Designing a minibinder against a Burkholderia acetyltransferase

A phenylalanine stands out on a mostly helical patch of the target, a GCN5-related N-acetyltransferase from Burkholderia. Around it lie prolines and other nonpolar residues, along with glutamines, a histidine and an aspartate. All structures and binding effects here are computed predictions, not experimental measurements.

The target sequence, possibly one domain of the protein: MRFNAGIPPRANPDMPSTISLRPASPQDVPFLLRLRQLTMTEHLQRVGTPTDDDAHHQRIAAHFEDAMIVCEGADAAPIGLLKVTRATAEWYVHQIQILPSRQGQGIGAAVLRELLVEAAREPVPVALGVLRGNPARRLYERLGFQLVAETERSATLIWRA

The starting binder, 63 residues long: EYLKFTDENKEIVKKLFEKKMKENPHLKSFFGFFIRKTLKGELTYKDEKLLKRFGFDISEEIE

Predicted complex (target, then binder):
């Protein structure tokens, strides 16, 4: 496997050996649009955020250089997205999404856990936002993320080694 | 922040996006998004940078 685009070889033994990450390319945009439609529409509607395709494209375009496609199997089938800006003082997870058909198998947790292993080695804190009512917040809290700010629409959580 | 275009330059940029849509039918809706941003005056310098990474350099086609 090629380890380009700043992603080091997998160091966390808990990550399934069939899961890999690669930089997103323009050809991934249709997959990313579908992924957002399948995973985010209900959450965005609940907090009153626009859900049309242009709103999704705006989010896809933002920080695109930080987008990694989560792939599964020998064919590297795209099943998700991890988008993380790795600033010197803090890493920020903009998005982590797994196709609904692949959820419930710990893939998102494994991807996040590997990121946290890397962050601990720097060390650097990891921050993220989660929309109000999104059940992913329980996963983040189980991984050690703690609440630092909250609005009517979202919460900011931080993980520290 | 926002790129500023004359009405003439908006048409030039729109036609360039339409050419890219023909070359990349699977990205039609994505380039359509950028056309709408251009016409609204909402295309940003960050958008331009991303488009260059996609192989589309609008700065060479306009003044």
């Amino acid at each position: 496997m090629r380890f380009n685009a700043g992603i080091p070889p997998r160091a966390n033994p808990d990550m399934p050996s069939t899961i890999s990450l690669r930089p997103a390319s323009p050809q991934d945009v249709p997959f990313l649009l579908r992924l957002r439609q399948l995973t985010m529409t209900e959450h965005l509607q609940r907090v009153g955020t626009p859900t049309d395709d242009d709103a999704h494209h705006q989010r896809i375009a933002a920080h695109f250089e930080d987008a990694m496609i989560v792939c599964e199997g020998a064919d590297a089938a795209p099943i998700g997205l991890l988008k993380v800006t790795r600033a010197t003082a803090e890493w920020y997870v903009h998005q982590i999404q797994i196709l609904p058909s692949r959820q419930g198998q710990g893939i998102g947790a494994a991807v996040l856990r590997e990121l946290l292993v890397e962050a601990a080695r720097e060390p650097v804190p990891v921050a993220l936002g989660v929309l109000r009512g999104n059940p992913a917040r329980r996963l983040y809290e189980r991984l050690g993320f703690q609440l630092v700010a909250e609005t009517e629409r979202s919460a900011t959580l931080i993980w520290r080694a | 922040e926002y790129l500023k275009f004359t009405d003439e330059n908006k048409e030039i940029v729109k036609k360039l996006f339409e050419k890219k849509m023909k070359e990349n039918p699977h990205l039609k809706s994505f380039f359509g998004f950028f056309i709408r941003k251009t016409l609204k005056g909402e295309l940003t310098y960050k958008d331009e940078k991303l488009l260059k990474r996609f192989g589309f350099d609008i700065s060479e086609e306009i003044e």

In the starting model, the binder's second helix presents H26, L27, F30, F33, R36 and K37 to the target, and its third helix presents L50 and F54. Every change is made in the binder. Each mutant is built from the running best, initially the starting design, and compared with it.

Problem 1. What does K37S, in the second helix, do to predicted binding? Solution. The effect is negative. The binder's K37 hydrogen-bonds to target Q58, whereas serine makes no lasting contact, probably because it is too short to reach. Binder H26 also loses its packing against target Q27. The starting design remains the running best.

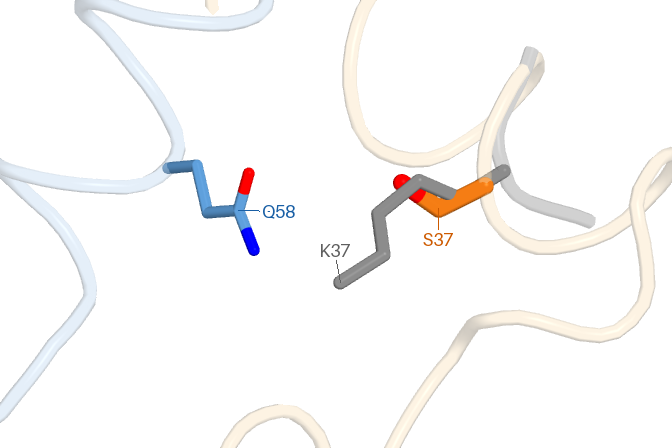
K37S beside target Q58, with the old side chain in gray, the new one in orange and target residues in blue. Dashes in these pictures mark polar contacts in a single prediction; only those that persist from model to model count as bonds in the text.

Problem 2. How does H26Y, in the second helix, fare? Solution. It ranks better and becomes the running best. Like the histidine, the tyrosine hydrogen-bonds to target Q27 and lies against target Q27 and P30. Its larger ring may cover the proline better while still offering a polar group. Elsewhere, binder F30 gains contact with target A61 and binder L27 loses contact with target P30, so a small shift in fit may also contribute.

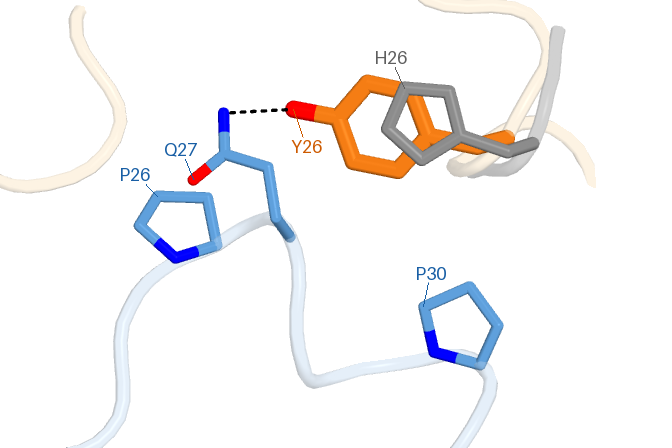
H26Y with target P26, Q27 and P30.

Problem 3. What follows from K46E in the third helix together with E61Y in a loop? Solution. Computed binding goes up, and both changes are carried forward. Neither position holds a contact with the target before or after, so the contacts do not explain the gain. An effect on the binder's own fold is possible, but neither change can be credited separately.

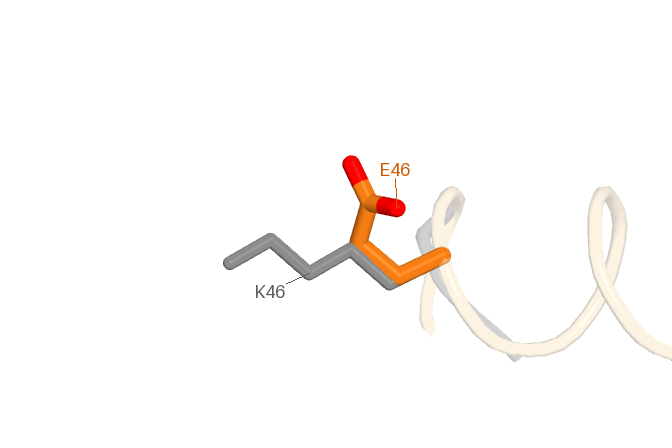
K46E, with no target residue close enough to be drawn.

Problem 4. How does a mutant with Y26F, F34M and E60K compare? Solution. It ranks far worse and is dropped. Phenylalanine at binder position 26 still lies against target Q27 and P30, but it lacks the hydroxyl and loses the hydrogen bond to Q27. Binder F34 grazed target A61, which methionine does not, and binder F30 loses that alanine too. Loop position 60 stays out of contact. The missing bond and poorer packing may both matter, but their shares cannot be separated.

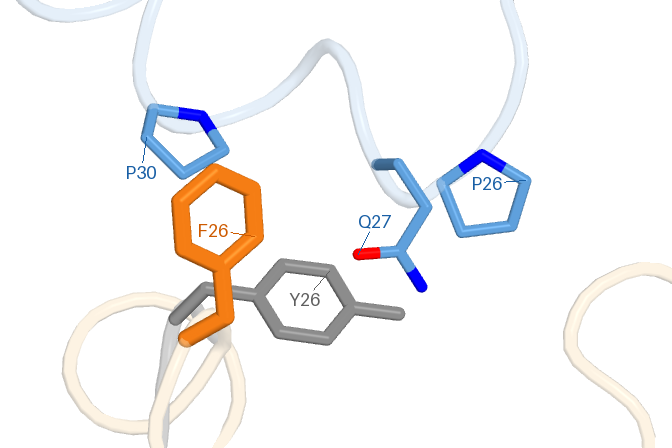
Y26F with target P26, Q27 and P30.

Problem 5. What is the effect of N24A in a loop plus S29P in the second helix? Solution. The pair brings a large predicted loss and is not kept. In the running best, binder S29 hydrogen-bonds to target H57; proline has no hydroxyl and only brushes that histidine. Binder position 24 is out of contact in both forms. The lost bond or proline's constraint on the backbone could contribute, although neither change is tested alone.

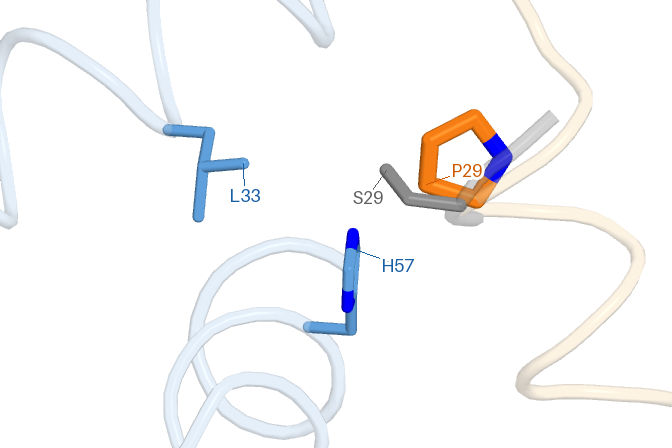
S29P with target L33 and H57.

Problem 6. Does K37Y, in the second helix, raise or lower computed binding? Solution. It lowers it sharply, and the running best stands. The binder's lysine hydrogen-bonds to target Q58, while the tyrosine mutant cannot be placed reliably on the target. Since serine also does worse here, the position seems to suit a long, flexible, positively charged side chain better than a short one or a rigid ring.

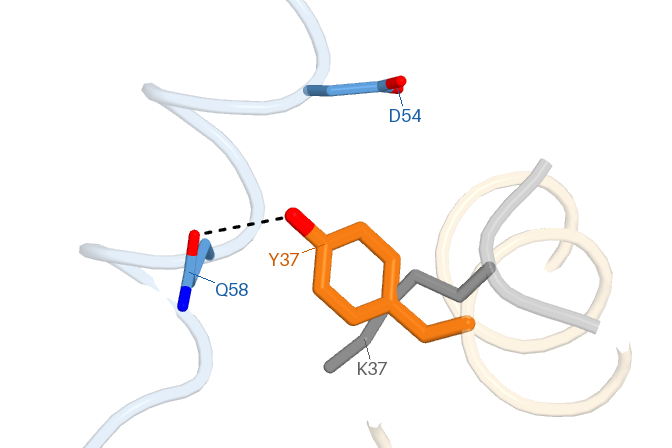
K37Y with target D54 and Q58.

Problem 7. What happens when D7E and L16E, both in the first helix, accompany S29P? Solution. The mutant is predicted to bind more weakly and is set aside. Binder positions 7 and 16 have no persistent target contact either way. Proline again replaces the hydrogen bond to target H57 with a glancing touch. A charge in place of L16 might also disturb the binder's fold, so the cause is uncertain.

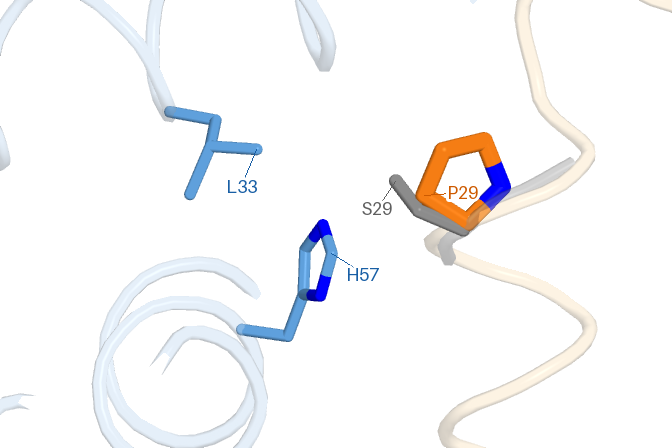
S29P, from the mutant that also carries D7E and L16E, with target L33 and H57.

Problem 8. How do N24A, S29P and the loop change F56V perform together? Solution. The predicted effect is positive, and all three enter the running best. Binder positions 24 and 56 make no lasting target contact, and proline still gives up the bond to target H57. However, binder R53 gains a hydrogen bond to the backbone of target A24. Only F56V distinguishes this mutant from mutant 5, so it makes the difference in this background, perhaps by letting the neighbouring third helix settle differently. Evidently the serine's bond is not indispensable.

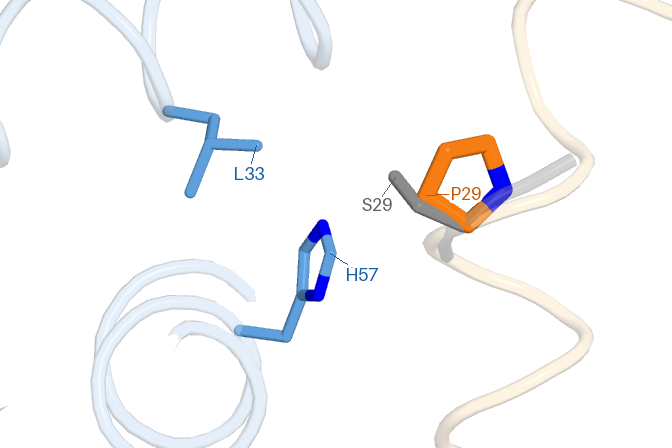
S29P, from the mutant that also carries N24A and F56V, with target L33 and H57.

Problem 9. Where does F54L, in the third helix, rank? Solution. It ranks far worse, so the phenylalanine stays. Binder F54 nestles against target P26, V29 and F64, and with leucine the model finds no dependable binding arrangement. Leucine is also hydrophobic, which suggests that this nonpolar patch needs the size or flat shape of the ring.

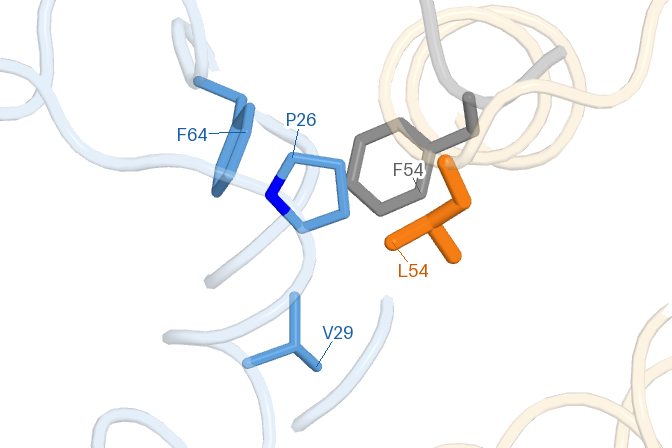
F54L with target P26, V29 and F64.

Problem 10. What comes of P29V, F30N and F33L, all in the second helix? Solution. Computed binding falls steeply, and none is kept. In the running best, binder F30 rests against target V29, H57 and A61, binder F33 lies along target D54, H57 and Q58, and binder P29 just grazes H57. The mutant's placement is uncertain. Removing both rings around the target histidine is a plausible cause, though no single change is isolated.

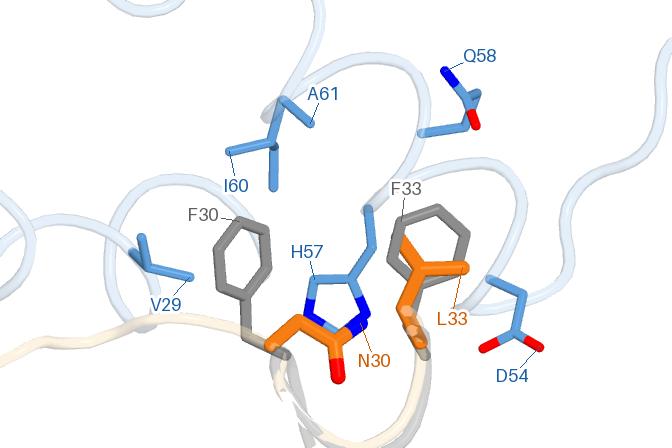
F30N and F33L laid onto the earlier design's pose, with target V29, D54, H57, Q58, I60 and A61.

Problem 11. What does the loop change T6S do? Solution. The ranking is about the same, and the running best is retained. Neither threonine nor serine at this binder position engages the target, so removing a methyl group while keeping the hydroxyl probably goes unnoticed at the interface.

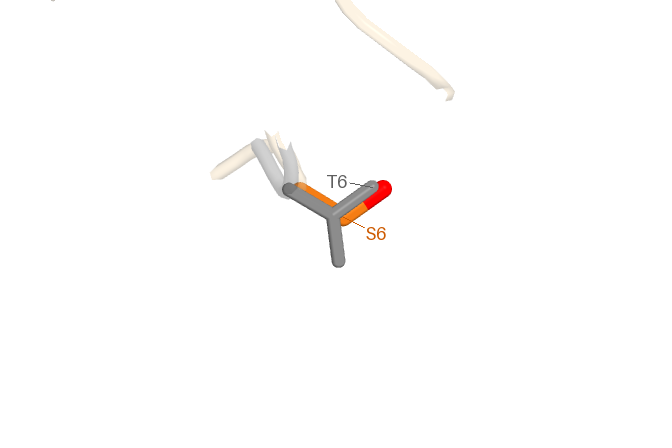
T6S, with no target residue close enough to be drawn.

Problem 12. How does T38V, in the second helix, affect the prediction? Solution. The effect is neutral, and the change is not adopted. The two side chains are similar in shape, and neither holds a target contact. Binder R53 loses its hydrogen bond to the backbone of target A24 and gains packing against target E65. Either the new contact compensates or that bond is worth little by itself.

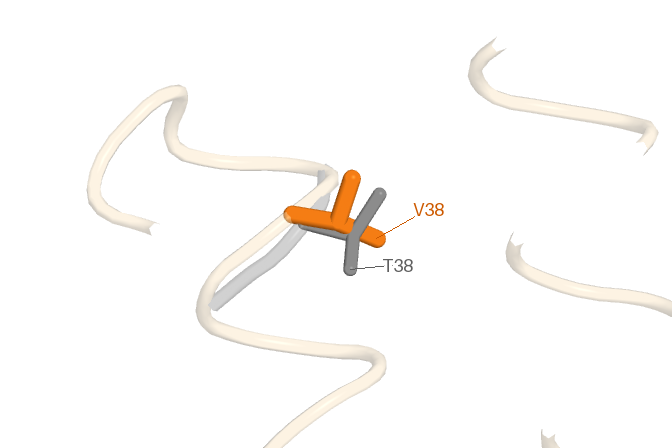
T38V, with no target residue close enough to be drawn.

Problem 13. What results from Y26L and R36H in the second helix with R53Y in the third? Solution. The predicted effect is strongly negative, and the mutant is dropped. In the running best, binder Y26 hydrogen-bonds to target Q27, binder R36 forms a salt bridge with target D54, and binder R53 reaches the target's A24 backbone and F64. The mutant has no trustworthy pose. Leucine cannot hydrogen-bond through its side chain, histidine is shorter than arginine and mostly neutral, and tyrosine lacks arginine's flexibility. Any of these could matter.

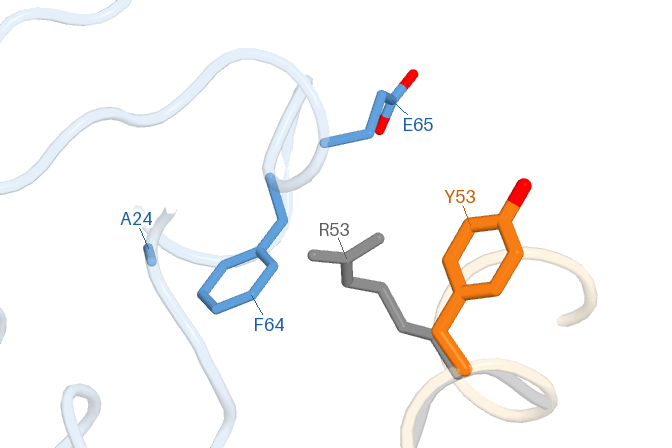
R53Y laid onto the earlier design's pose, with target A24, F64 and E65.

Problem 14. How does R36Y in the second helix combine with F54Y in the third? Solution. The pair ranks far worse and is not kept. No reliable pose emerges, so the explanation rests on the old contacts. Tyrosine lacks the charge that binder R36 pairs with target D54. At binder position 54 it keeps the ring but brings a hydroxyl toward the nonpolar target P26, V29 and F64. Either change, or both, could be responsible.

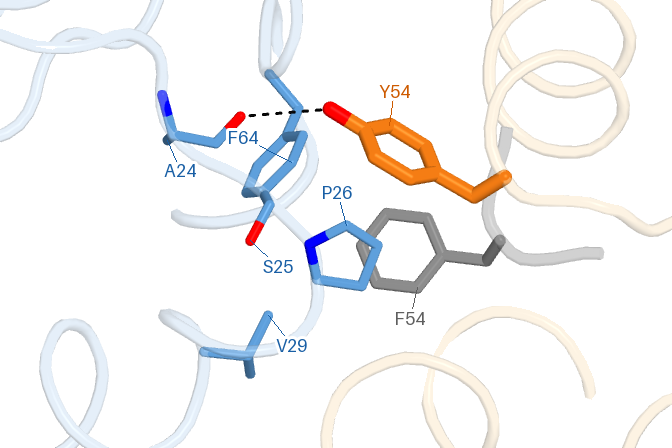
F54Y with target A24, S25, P26, V29 and F64.

Problem 15. What is predicted for L27K with F30T, both in the second helix? Solution. The mutant is expected to bind much more weakly, and the running best holds. Binder L27 and F30 both cover target V29, and F30 extends to target H57 and A61. After the changes, the model cannot seat the binder with confidence. A charged lysine and a small threonine are probably poor replacements for that hydrophobic cover, though their effects are not separated.

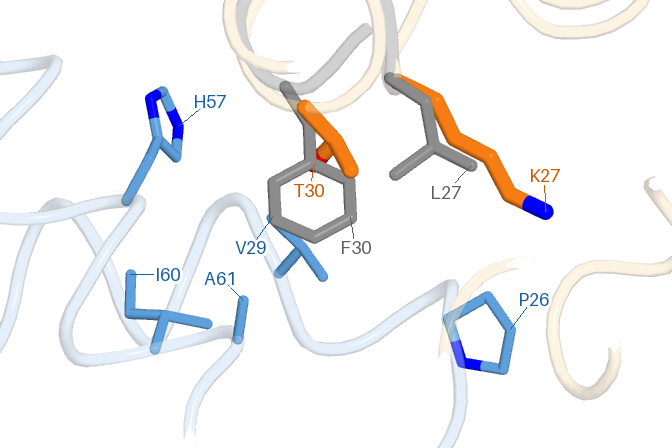
L27K and F30T laid onto the earlier design's pose, with target P26, V29, H57, I60 and A61.

Problem 16. What does M21I, in the first helix, do to computed binding? Solution. It leaves it essentially level and is not carried forward. Neither side chain stays in touch with the target. Binder Y26 does lose its hydrogen bond to target Q27, which cautions against blaming that bond alone for the loss in mutant 4.

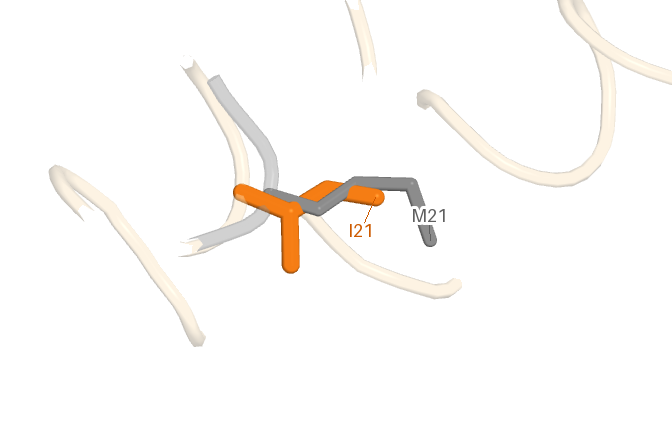
M21I, with no target residue close enough to be drawn.

Problem 17. How does Y26W in the second helix fare with L50M and R53V in the third? Solution. There is a large predicted loss, and all three are discarded. In the running best, binder Y26 meets target Q27 and P30, binder L50 fits against target A61 and F64, and binder R53 contacts target A24 and F64. The mutant's position is unresolved. Tryptophan may be too bulky, methionine may fit less snugly, and valine lacks arginine's reach, but these remain untested inferences.

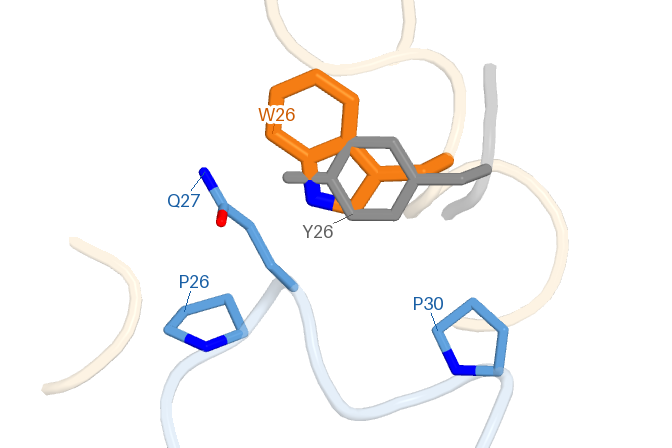
Y26W with target P26, Q27 and P30.

Problem 18. What is the effect of K20A, in the first helix? Solution. The prediction hardly moves, and the running best is unchanged. This binder position has no lasting target contact as lysine or alanine, which is consistent with its charge mattering little.

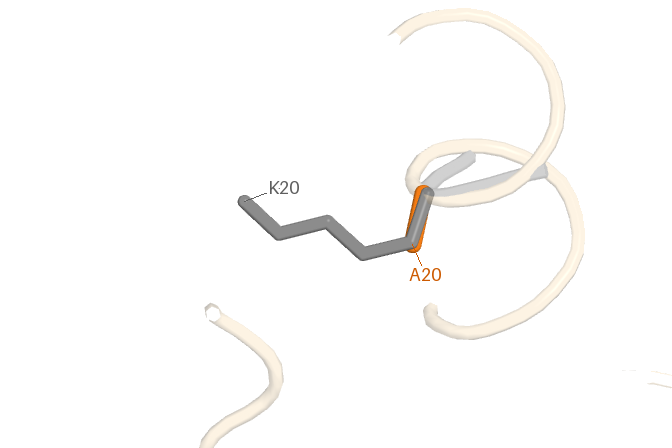
K20A, with no target residue close enough to be drawn.

The best design overall is mutant 8, which carries N24A, H26Y, S29P, K46E, F56V and E61Y. It ranks far better than the start, and its interface is predicted with confidence.

Its sequence is: EYLKFTDENKEIVKKLFEKKMKEAPYLKPFFGFFIRKTLKGELTYEDEKLLKRFGVDISEYIE

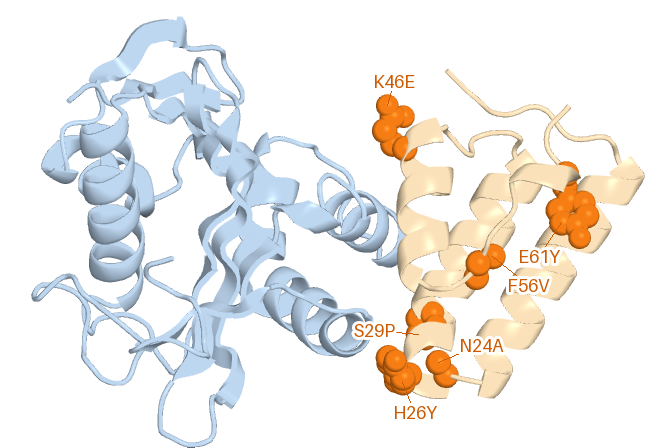
The final complex, with the target in pale blue, the binder in pale orange and the side chains that differ from the start as orange spheres.

For this target, the predictions favor a hydrophobic centre on the binder's second and third helices. Binder F54 covers target P26, V29 and F64, and has the clearest support, since even leucine falls far short. Binder F30 and F33 set rings against target H57, while binder L27 covers target V29 and binder L50 meets target A61 and F64. Support for these comes from modelled contacts and combined changes.

Around that centre, the predictions favor side chains that both reach the target and hydrogen-bond: binder Y26 at target Q27 and P30, K37 at target Q58, R36 at target D54, and R53 by the target's A24 backbone. They argue against shrinking the central rings, putting polar groups into the hydrophobic centre, replacing K37 with serine or tyrosine, and giving up the arginines. Binder positions 6, 20, 21 and 38 tolerate the changes tried. Other positions out of contact can still matter, and the predictions favor N24A and S29P together only when F56V accompanies them.